The target is a PqqD family protein from Ignavibacteriales, possibly one domain of it: MAKKEKPVLNYLELTPVYIVDFIDEGGMVTVLEPKFKKEWLKKLLKPVMKHENLKVRLDEIGSATWRLINGERKVQDIVNELVRIFGEKIDPADLRTTKFLTGLMHHDYITFKELTKERKY

The starting binder is a nanobody: QVQLVESGGGSVQAGGSLRLSCAASGSDFILVFVGWFRQAPGKEREGVAALRANSGSTYYANSVKGRFTVSLDNAKNTVYLQMNSLKPEDTALYYCAAKVVPERNRPNVKLLDYWGQGTQVTVSA

Co-folded model of the target and the binder:
């Protein structure tokens, strides 16, 4: 990721937003991962940029984490809520939560609002 | 709501270059996927080039590879299409399109699609 040099942001101070569609059924989240192929680029016009999607089911903790993402909560707020919900099951909570969110970011399921303005391609 | 406005179209001789711009304006949105599409008279609209805003991954139609470059300046919410070595076959109305997500608003928000009005590119022999 290319960006202009700035003070190092604390990961816990970043604000995640999801950037893919998902299905929420009774608190269990299935992420709709877009698939892109050369032929699919040609089909972006039909109908109106629809794509074939893979369904990626999140587990209980992953689903709860996903449902806490709202474009306003910082990662620290999400960690605090998960500790309230899961207690020792998520210990060490900040490490597990940040690792999970990093994985979501690598799959282009989320981004962080603070980082979006620094990107140029 | 988001508006996409293309600019930079015009007439050029074959072999020439043009740079199209697409400015995305609106409140509290994040670009997810941006692309350029074109439609020549009597033909179906086709994808030309696209870019995933989060990763910078690019996609090009075979007919434009090596000649066109898509780029994005997230600070300006502006996507560009640099068109080099233009051919008469590139003559078309060029559209910018984007998938966006609101910065806030869960749980029922879906990715939203927006299209610009198009800008004409004419390449004469």
């Amino acid at each position: 990721m290319a960006k202009k040099e700035k003070p190092v942001l604390n990961y816990l101070e970043l604000t995640p937003v999801y950037i893919v569609d998902f299905i929420d059924e009774g608190g269990m989240v299935t992420v709709l991962e877009p698939k892109f192929k050369k032929e699919w680029l040609k089909k972006l016009l039909k109908p109106v940029m629809k794509h074939e999607n893979l369904k990626v089911r999140l587990d209980e903790i992953g689903s709860a984490t996903w449902r806490l993402i709202n474009g306003e909560r910082k990662v620290q707020d999400i960690v605090n809520e998960l500790v309230r919900i899961f207690g020792e099951k998520i210990d060490p909570a900040d490490l597990r939560t940040t690792k999970f969110l990093t994985g979501l970011m690598h799959h282009d399921y989320i981004t962080f609002k603070e980082l979006t303005k620094e990107r140029k391609y | 709501q988001v508006q996409l406005v293309e600019s930079g179209g015009g007439s050029v001789q074959a072999g020439g270059s043009l740079r199209l711009s697409c400015a995305a304006s609106g409140s509290d949105f994040i670009l997810v996927f941006v692309g350029w599409f074109r439609q020549a008279p009597g033909k179906e609209r086709e994808g030309v080039a696209a870019l995933r805003a989060n990763s910078g991954s690019t996609y090009y139609a075979n007919s434009v590879k090596g000649r066109f470059t898509v780029s994005l300046d997230n600070a300006k919410n502006t996507v560009y299409l640099q068109m080099n070595s233009l051919k008469p076959e590139d003559t078309a109305l060029y559209y910018c399109a984007a998938k966006v997500v609101p910065e806030r608003n869960r749980p029922n928000v879906k990715l939203l699609d927006y299209w610009g009005q198009g800008t004409q590119v004419t390449v004469s022999a």

At the outset, the nanobody's three binding loops (CDR1, CDR2 and CDR3) and part of its framework meet a mixed surface. On the target, this includes hydrophobic Val17, Ile19, Phe36, Leu44 and Met49, acidic Glu72 and Asp108, and the tail ending in Tyr121. Residues are numbered sequentially along each chain, not by an antibody scheme. All structures and binding outcomes here come from a prediction model, not from measurement.

## Positions 52 and 105

What do Arg52Asn in CDR2 and Asn105Gln in CDR3 do together? The variant is a better predicted binder than the start and becomes the best design so far. Asn52 gives up arginine's salt bridge to target Asp108 and its packing on Phe36. However, where Asn105 only grazed target Asn70, the longer Gln105 packs against Val17, Tyr18 and Asn70 and hydrogen-bonds to the backbones of the last two. That reach may explain the gain, though neither change is tested alone.

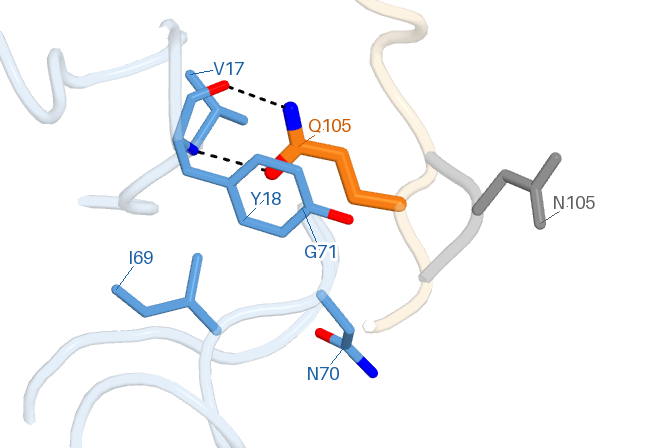
Asn105Gln beside target Val17, Tyr18 and Asn70, with the old side chain gray, the new one orange and target residues blue. These views use one predicted model apiece and draw its polar contacts as dashes; the discussion ignores those that don't recur across predictions.

## Positions 105 and 106

How does CDR3 respond to Gln105Gly and Arg106Asn? The calculation disfavors the pair. Both positions keep a backbone hydrogen bond, 105 to target Asn70 and 106 to Tyr18. Glycine loses glutamine's packing and side-chain hydrogen bond, which is the likelier cost.

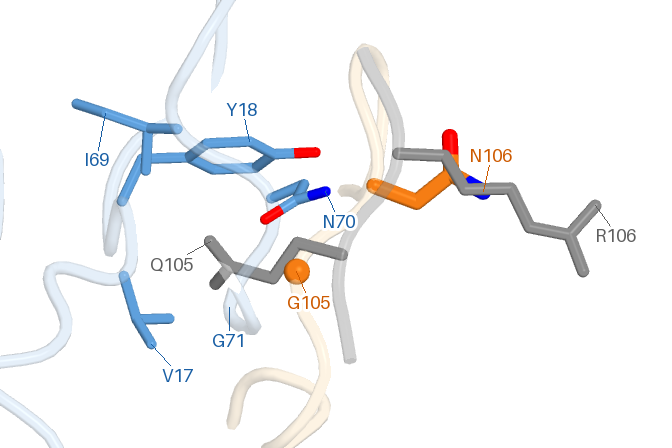
Gln105Gly and Arg106Asn near target Val17, Tyr18 and Asn70.

## Position 53

What follows from Ala53Leu in CDR2? It is predicted to be helpful and is carried forward. Alanine hardly reached the target's tail, whereas leucine packs on Arg119 and makes a backbone hydrogen bond to Tyr121. Nearby contacts rearrange: binder Leu31 and Leu72 engage Arg119, while Asn54 and Asn74 each lose a hydrogen bond to it. Leucine probably suits the hydrocarbon stem of that arginine.

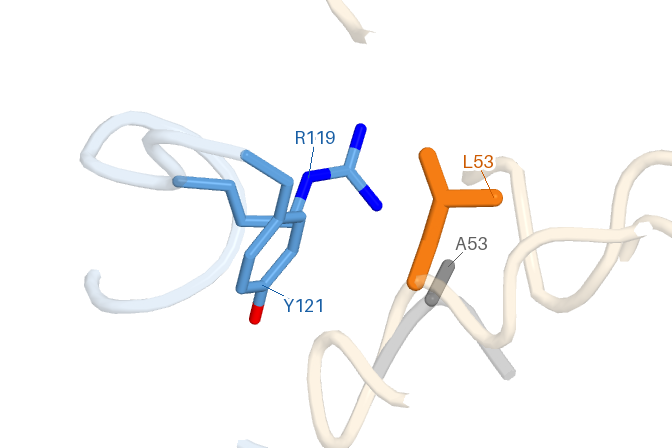
Ala53Leu with target Arg119 and Tyr121.

## Position 56

How does Gly56Val in CDR2 fare? It makes a far poorer predicted binder. Glycine lightly touched target Tyr121, and valine finds no stable contact. Binder Leu31, Leu53 and Leu72 lose their former contacts with Arg119, although Leu53 makes new ones along the tail. The loop may need glycine's small size or backbone freedom.

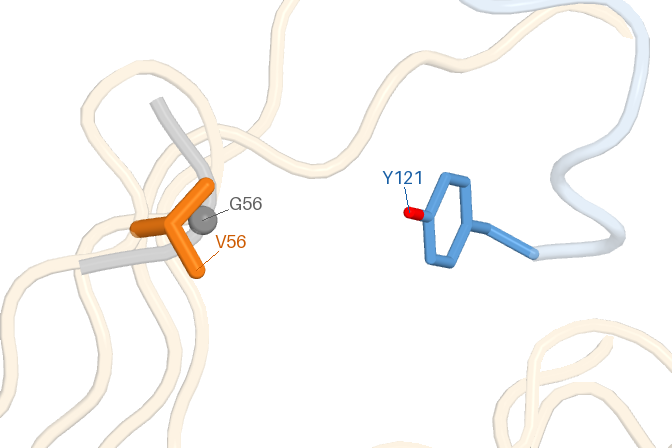
Gly56Val next to target Tyr121.

## Positions 54 and 59

What happens with Asn54Leu and Tyr59Val, both in CDR2? Together they are predicted to be harmful. Leu54 still packs on target Ile19 but cannot make asparagine's side-chain hydrogen bonds to Asp108 and Thr111. Val59 contacts target Leu41, where tyrosine lay against Trp40. Either the lost polar pairing or the smaller side chain at 59 could be responsible.

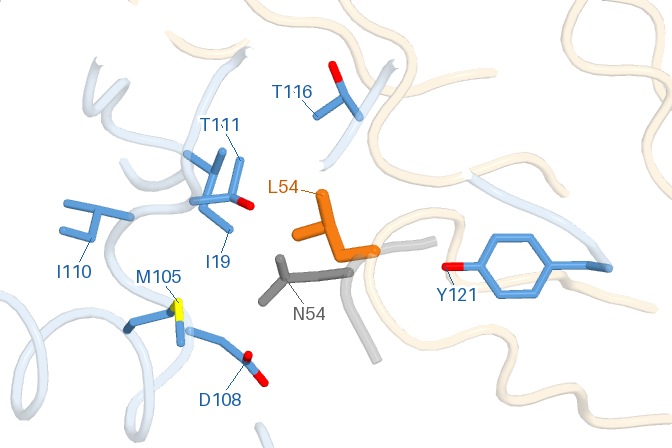
Asn54Leu among target Ile19, Asp108, Thr111 and Tyr121.

## Positions 33 and 111

What comes of Phe33Ile in CDR1 with Leu111Asp in CDR3? The calculation favors this variant, which becomes the best design so far. Ile33 retains packing on target Trp40 but not Leu44, and binder Phe37 gains Trp40 and Leu41. Asp111 abandons leucine's contacts with target Ile19, Val20 and Asp21 and forms a salt bridge with Lys43, despite sitting near the like-charged Asp21. The salt bridge, the repacking or both may account for the gain.

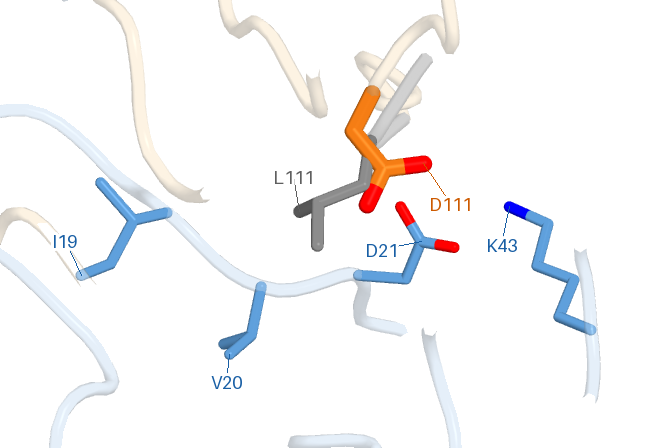
Leu111Asp with target Ile19, Val20, Asp21 and Lys43.

## Position 30

What is the effect of Ile30Thr in CDR1? It is predicted to be very harmful. Isoleucine packed on target Val17 and Thr116, and with threonine the model cannot place the binder reliably. Both side chains branch alike, so the position seems to need isoleucine's extra size or nonpolar character.

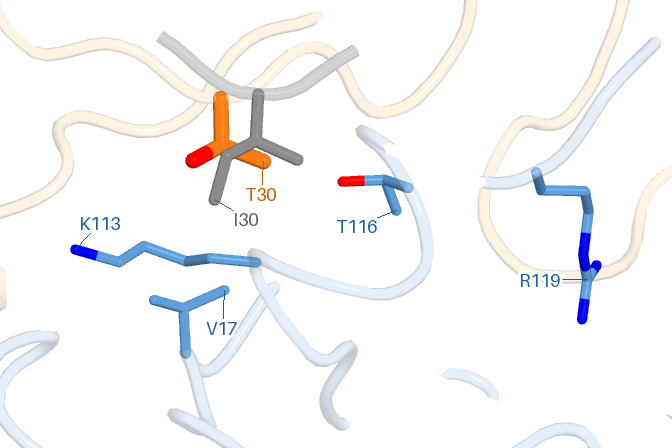
Ile30Thr near target Val17 and Thr116.

## Positions 31 and 53

Where do Leu31Pro and Leu53Ile lead? They give a poorer predicted binder. Proline, which has no backbone NH and restricts loop shape, loses Leu31's backbone hydrogen bond to target Arg119. Ile53 keeps the bond to Tyr121 but no longer packs on Arg119. Binder Asn54 picks up bonds to that arginine as Asn74 loses one, apparently without making up the difference.

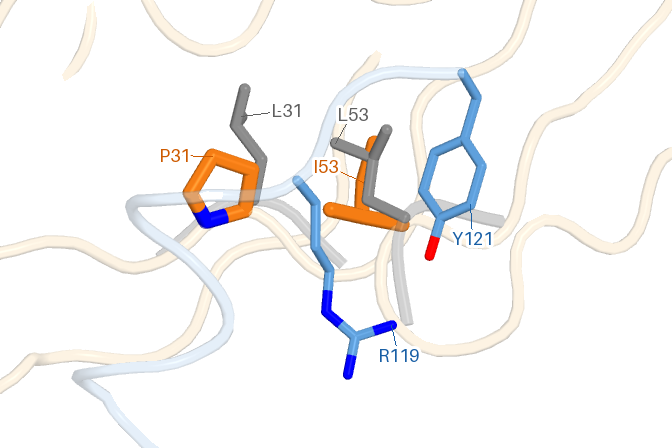
Leu31Pro and Leu53Ile beside target Arg119 and Tyr121.

## Positions 31 and 32

How does CDR1 take Leu31Ala with Val32Leu? The pair is strongly disfavored by the calculation. Leu32 packs on target Ile19 as valine did, but Ala31 loses the backbone hydrogen bond to Arg119. Farther away, binder Phe37 leaves target Trp40 and binder Glu44 loses its salt bridge to Lys46. Alanine could make the same backbone bond, so these losses suggest a shift in the loop or the whole binder.

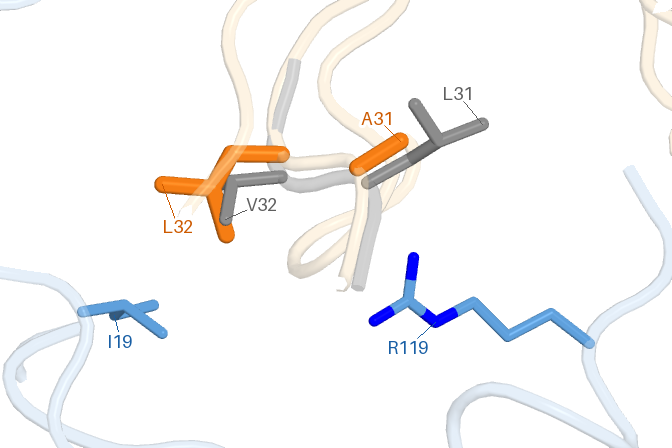
Leu31Ala and Val32Leu with target Ile19 and Arg119.

## Positions 108 and 109

What do Asn108Tyr and Val109Arg do in CDR3? They are predicted to be harmless but bring no clear gain, so they are not kept. Binder Asn108 had no lasting contact, while tyrosine packs on target Tyr18 and Phe22 and hydrogen-bonds to Asp21. Arg109 loses valine's faint touch on Tyr18. The contacts do not explain why the outcome stays level.

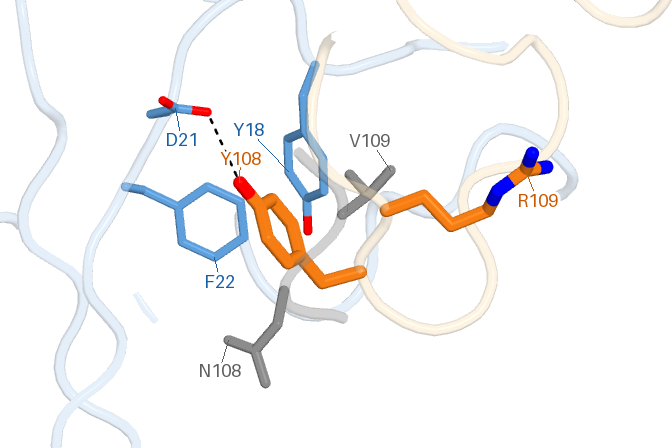
Asn108Tyr and Val109Arg near target Tyr18, Asp21 and Phe22, with the old binder laid onto the new pose.

## Position 56 again

What about Gly56Phe? This variant is a poorer predicted binder. The ring merely brushes target Lys3, and binder Leu53 and Asn54 both lose their backbone hydrogen bonds to Tyr121. As with valine, adding a side chain seems to disturb how CDR2 meets the tail. The larger phenylalanine costs less than valine did, so bulk is unlikely to be the whole story.

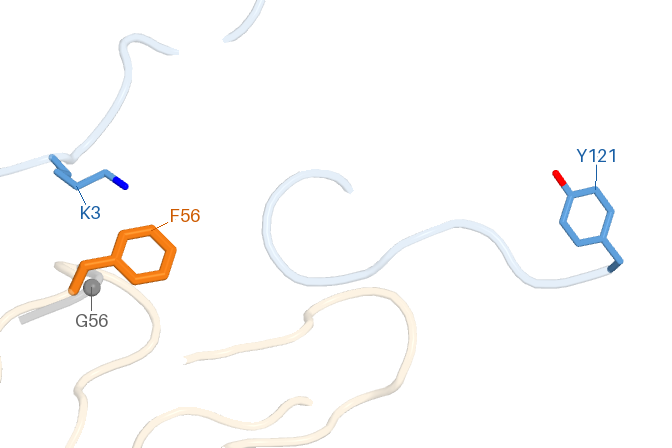
Gly56Phe with target Lys3 and Tyr121.

## Positions 55 and 105

How do Ser55Tyr in CDR2 and Gln105Pro in CDR3 turn out? The result is a much poorer predicted binder, with no trustworthy pose to inspect. Ser55 was only lightly in touch with target Asp108 and Tyr121, while Gln105 was anchored on Val17, Tyr18 and Asn70. Proline cannot donate glutamine's hydrogen bonds, but tyrosine might also crowd CDR2.

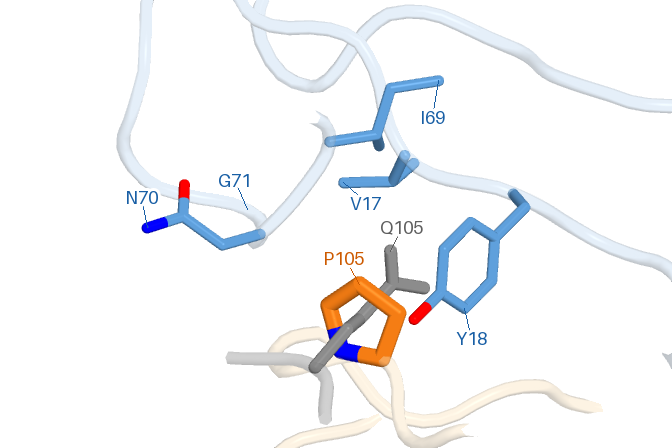
Gln105Pro near target Val17, Tyr18 and Asn70.

## Positions 98 and 101

What results from Ala98Leu and Val101Ser in CDR3? The calculation heavily disfavors them, and the binder's placement becomes uncertain. Ala98 sat at the edge of target Trp40, and Val101 packed on Ile19. Serine may be too small and polar for Ile19, or leucine too large for the base of the loop.

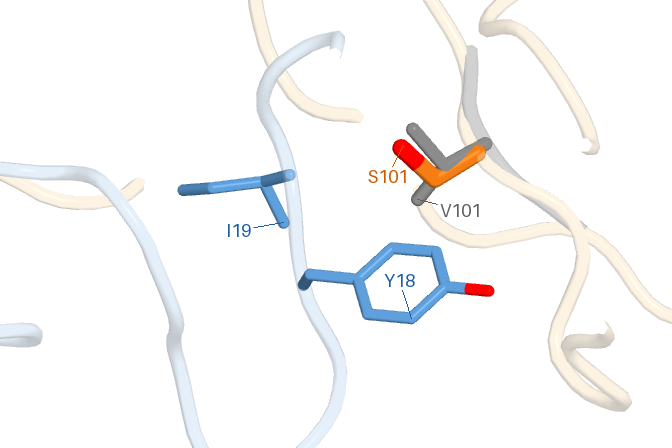
Val101Ser beside target Tyr18 and Ile19.

## Position 113

How does Asp113Phe in CDR3 compare? The change is predicted to be harmful. Aspartate hydrogen-bonded to target Trp40, formed a salt bridge with Lys43 and packed on Leu44. Phenylalanine only packs, on Lys43 and Leu44, and binder Ala97 and Lys99 lose contact with Trp40. Polar pairing appears to matter more here than added hydrophobic surface.

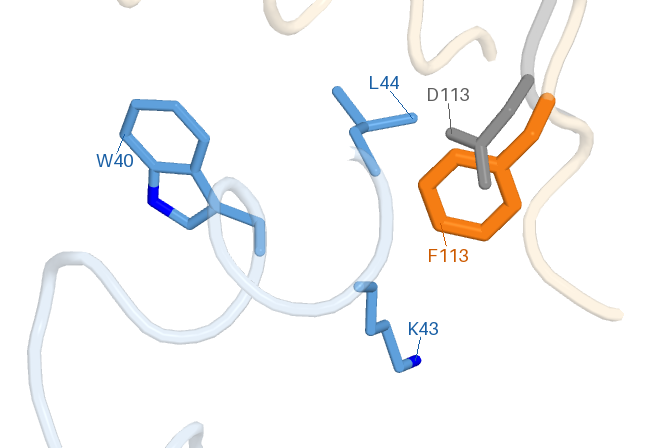
Asp113Phe with target Trp40, Lys43 and Leu44.

## Positions 105 and 107

What does CDR3 make of Gln105Ile with Pro107Ser? The variant is a far poorer predicted binder. Ile105 keeps the packing on target Val17 and Tyr18 and the backbone bond to Asn70, but loses the hydrogen bond to Tyr18 and the packing on Asn70. Ser107 drops proline's slight contact with target Phe22 and may loosen the loop. The two effects cannot be separated.

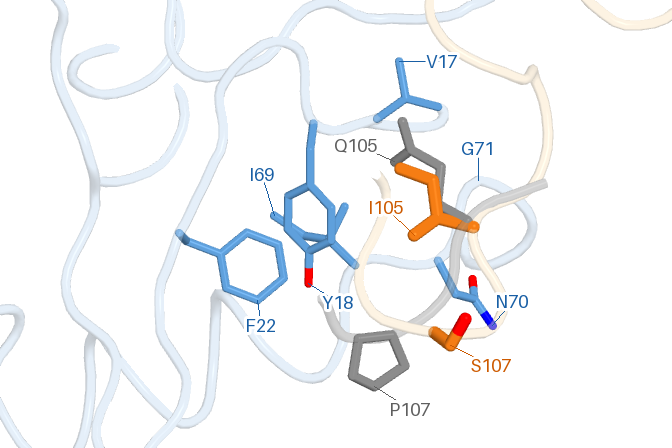
Gln105Ile and Pro107Ser near target Val17, Tyr18, Phe22 and Asn70.

## Position 59

What happens with Tyr59Gly in CDR2? It is strongly disfavored by the calculation. Tyrosine packed on target Lys38 and Leu41, whereas glycine scarcely reaches Leu41. Binder Phe37 also loses Trp40 and Leu41, and binder Glu44 loses its salt bridge to Lys46. New contacts form elsewhere, but the ring seems to help seat the binder against this helix.

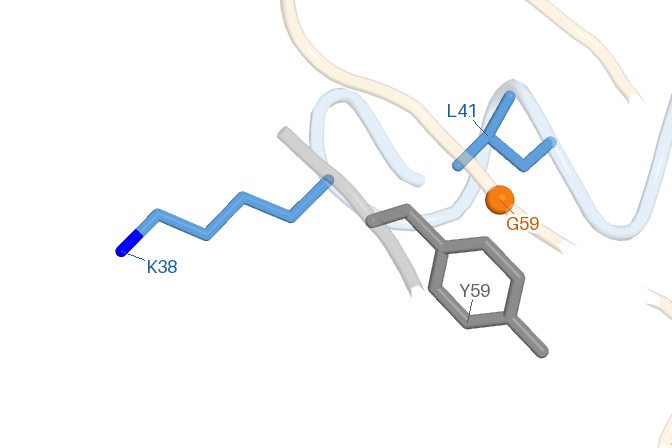
Tyr59Gly beside target Lys38 and Leu41.

## What the target wants

The best design overall carries Phe33Ile, Arg52Asn, Ala53Leu, Asn105Gln and Leu111Asp. It is a far better predicted binder than the start, with a confidently modelled interface.

Its sequence is: QVQLVESGGGSVQAGGSLRLSCAASGSDFILVIVGWFRQAPGKEREGVAALNLNSGSTYYANSVKGRFTVSLDNAKNTVYLQMNSLKPEDTALYYCAAKVVPERQRPNVKDLDYWGQGTQVTVSA

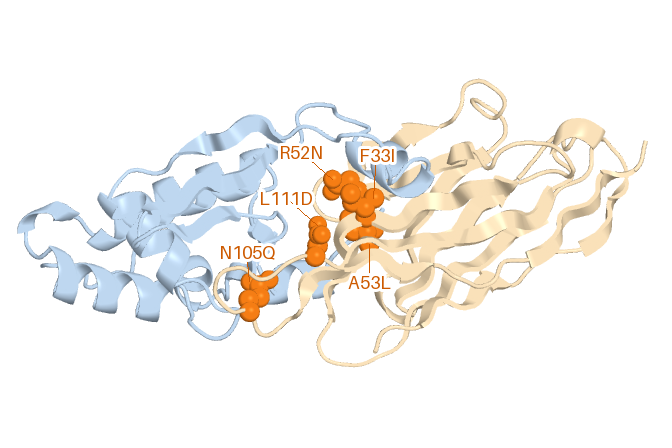
The final complex, with the target pale blue, the binder pale orange and side chains that differ from the start as orange spheres.

The predictions favor hydrophobic cover for target Val17 and Ile19, supplied by binder Ile30, Val32 and Val101. Along the target helix bearing Trp40, Leu41 and Leu44, they favor nonpolar and aromatic packing from binder Ile33, Phe37 and Tyr59, with acidic Asp111 and Asp113 facing target Lys43. At the target's tail, they favor leucine at binder position 53 against Arg119, glycine at 56 and intact backbone hydrogen bonds to Arg119 and Tyr121. Binder Asn54 and Gln105 provide amides, the first for target Asp108 and Thr111 and the second for the backbone of Tyr18.

Single changes give the firmest evidence, supporting Ile30, Leu53, Gly56, Tyr59 and Asp113. The other preferences rest on paired changes or modelled contacts. The calculation argues against a smaller polar residue at 30, valine or phenylalanine at 56, removing the ring at 59 and trading the charge at 113 for hydrophobic bulk.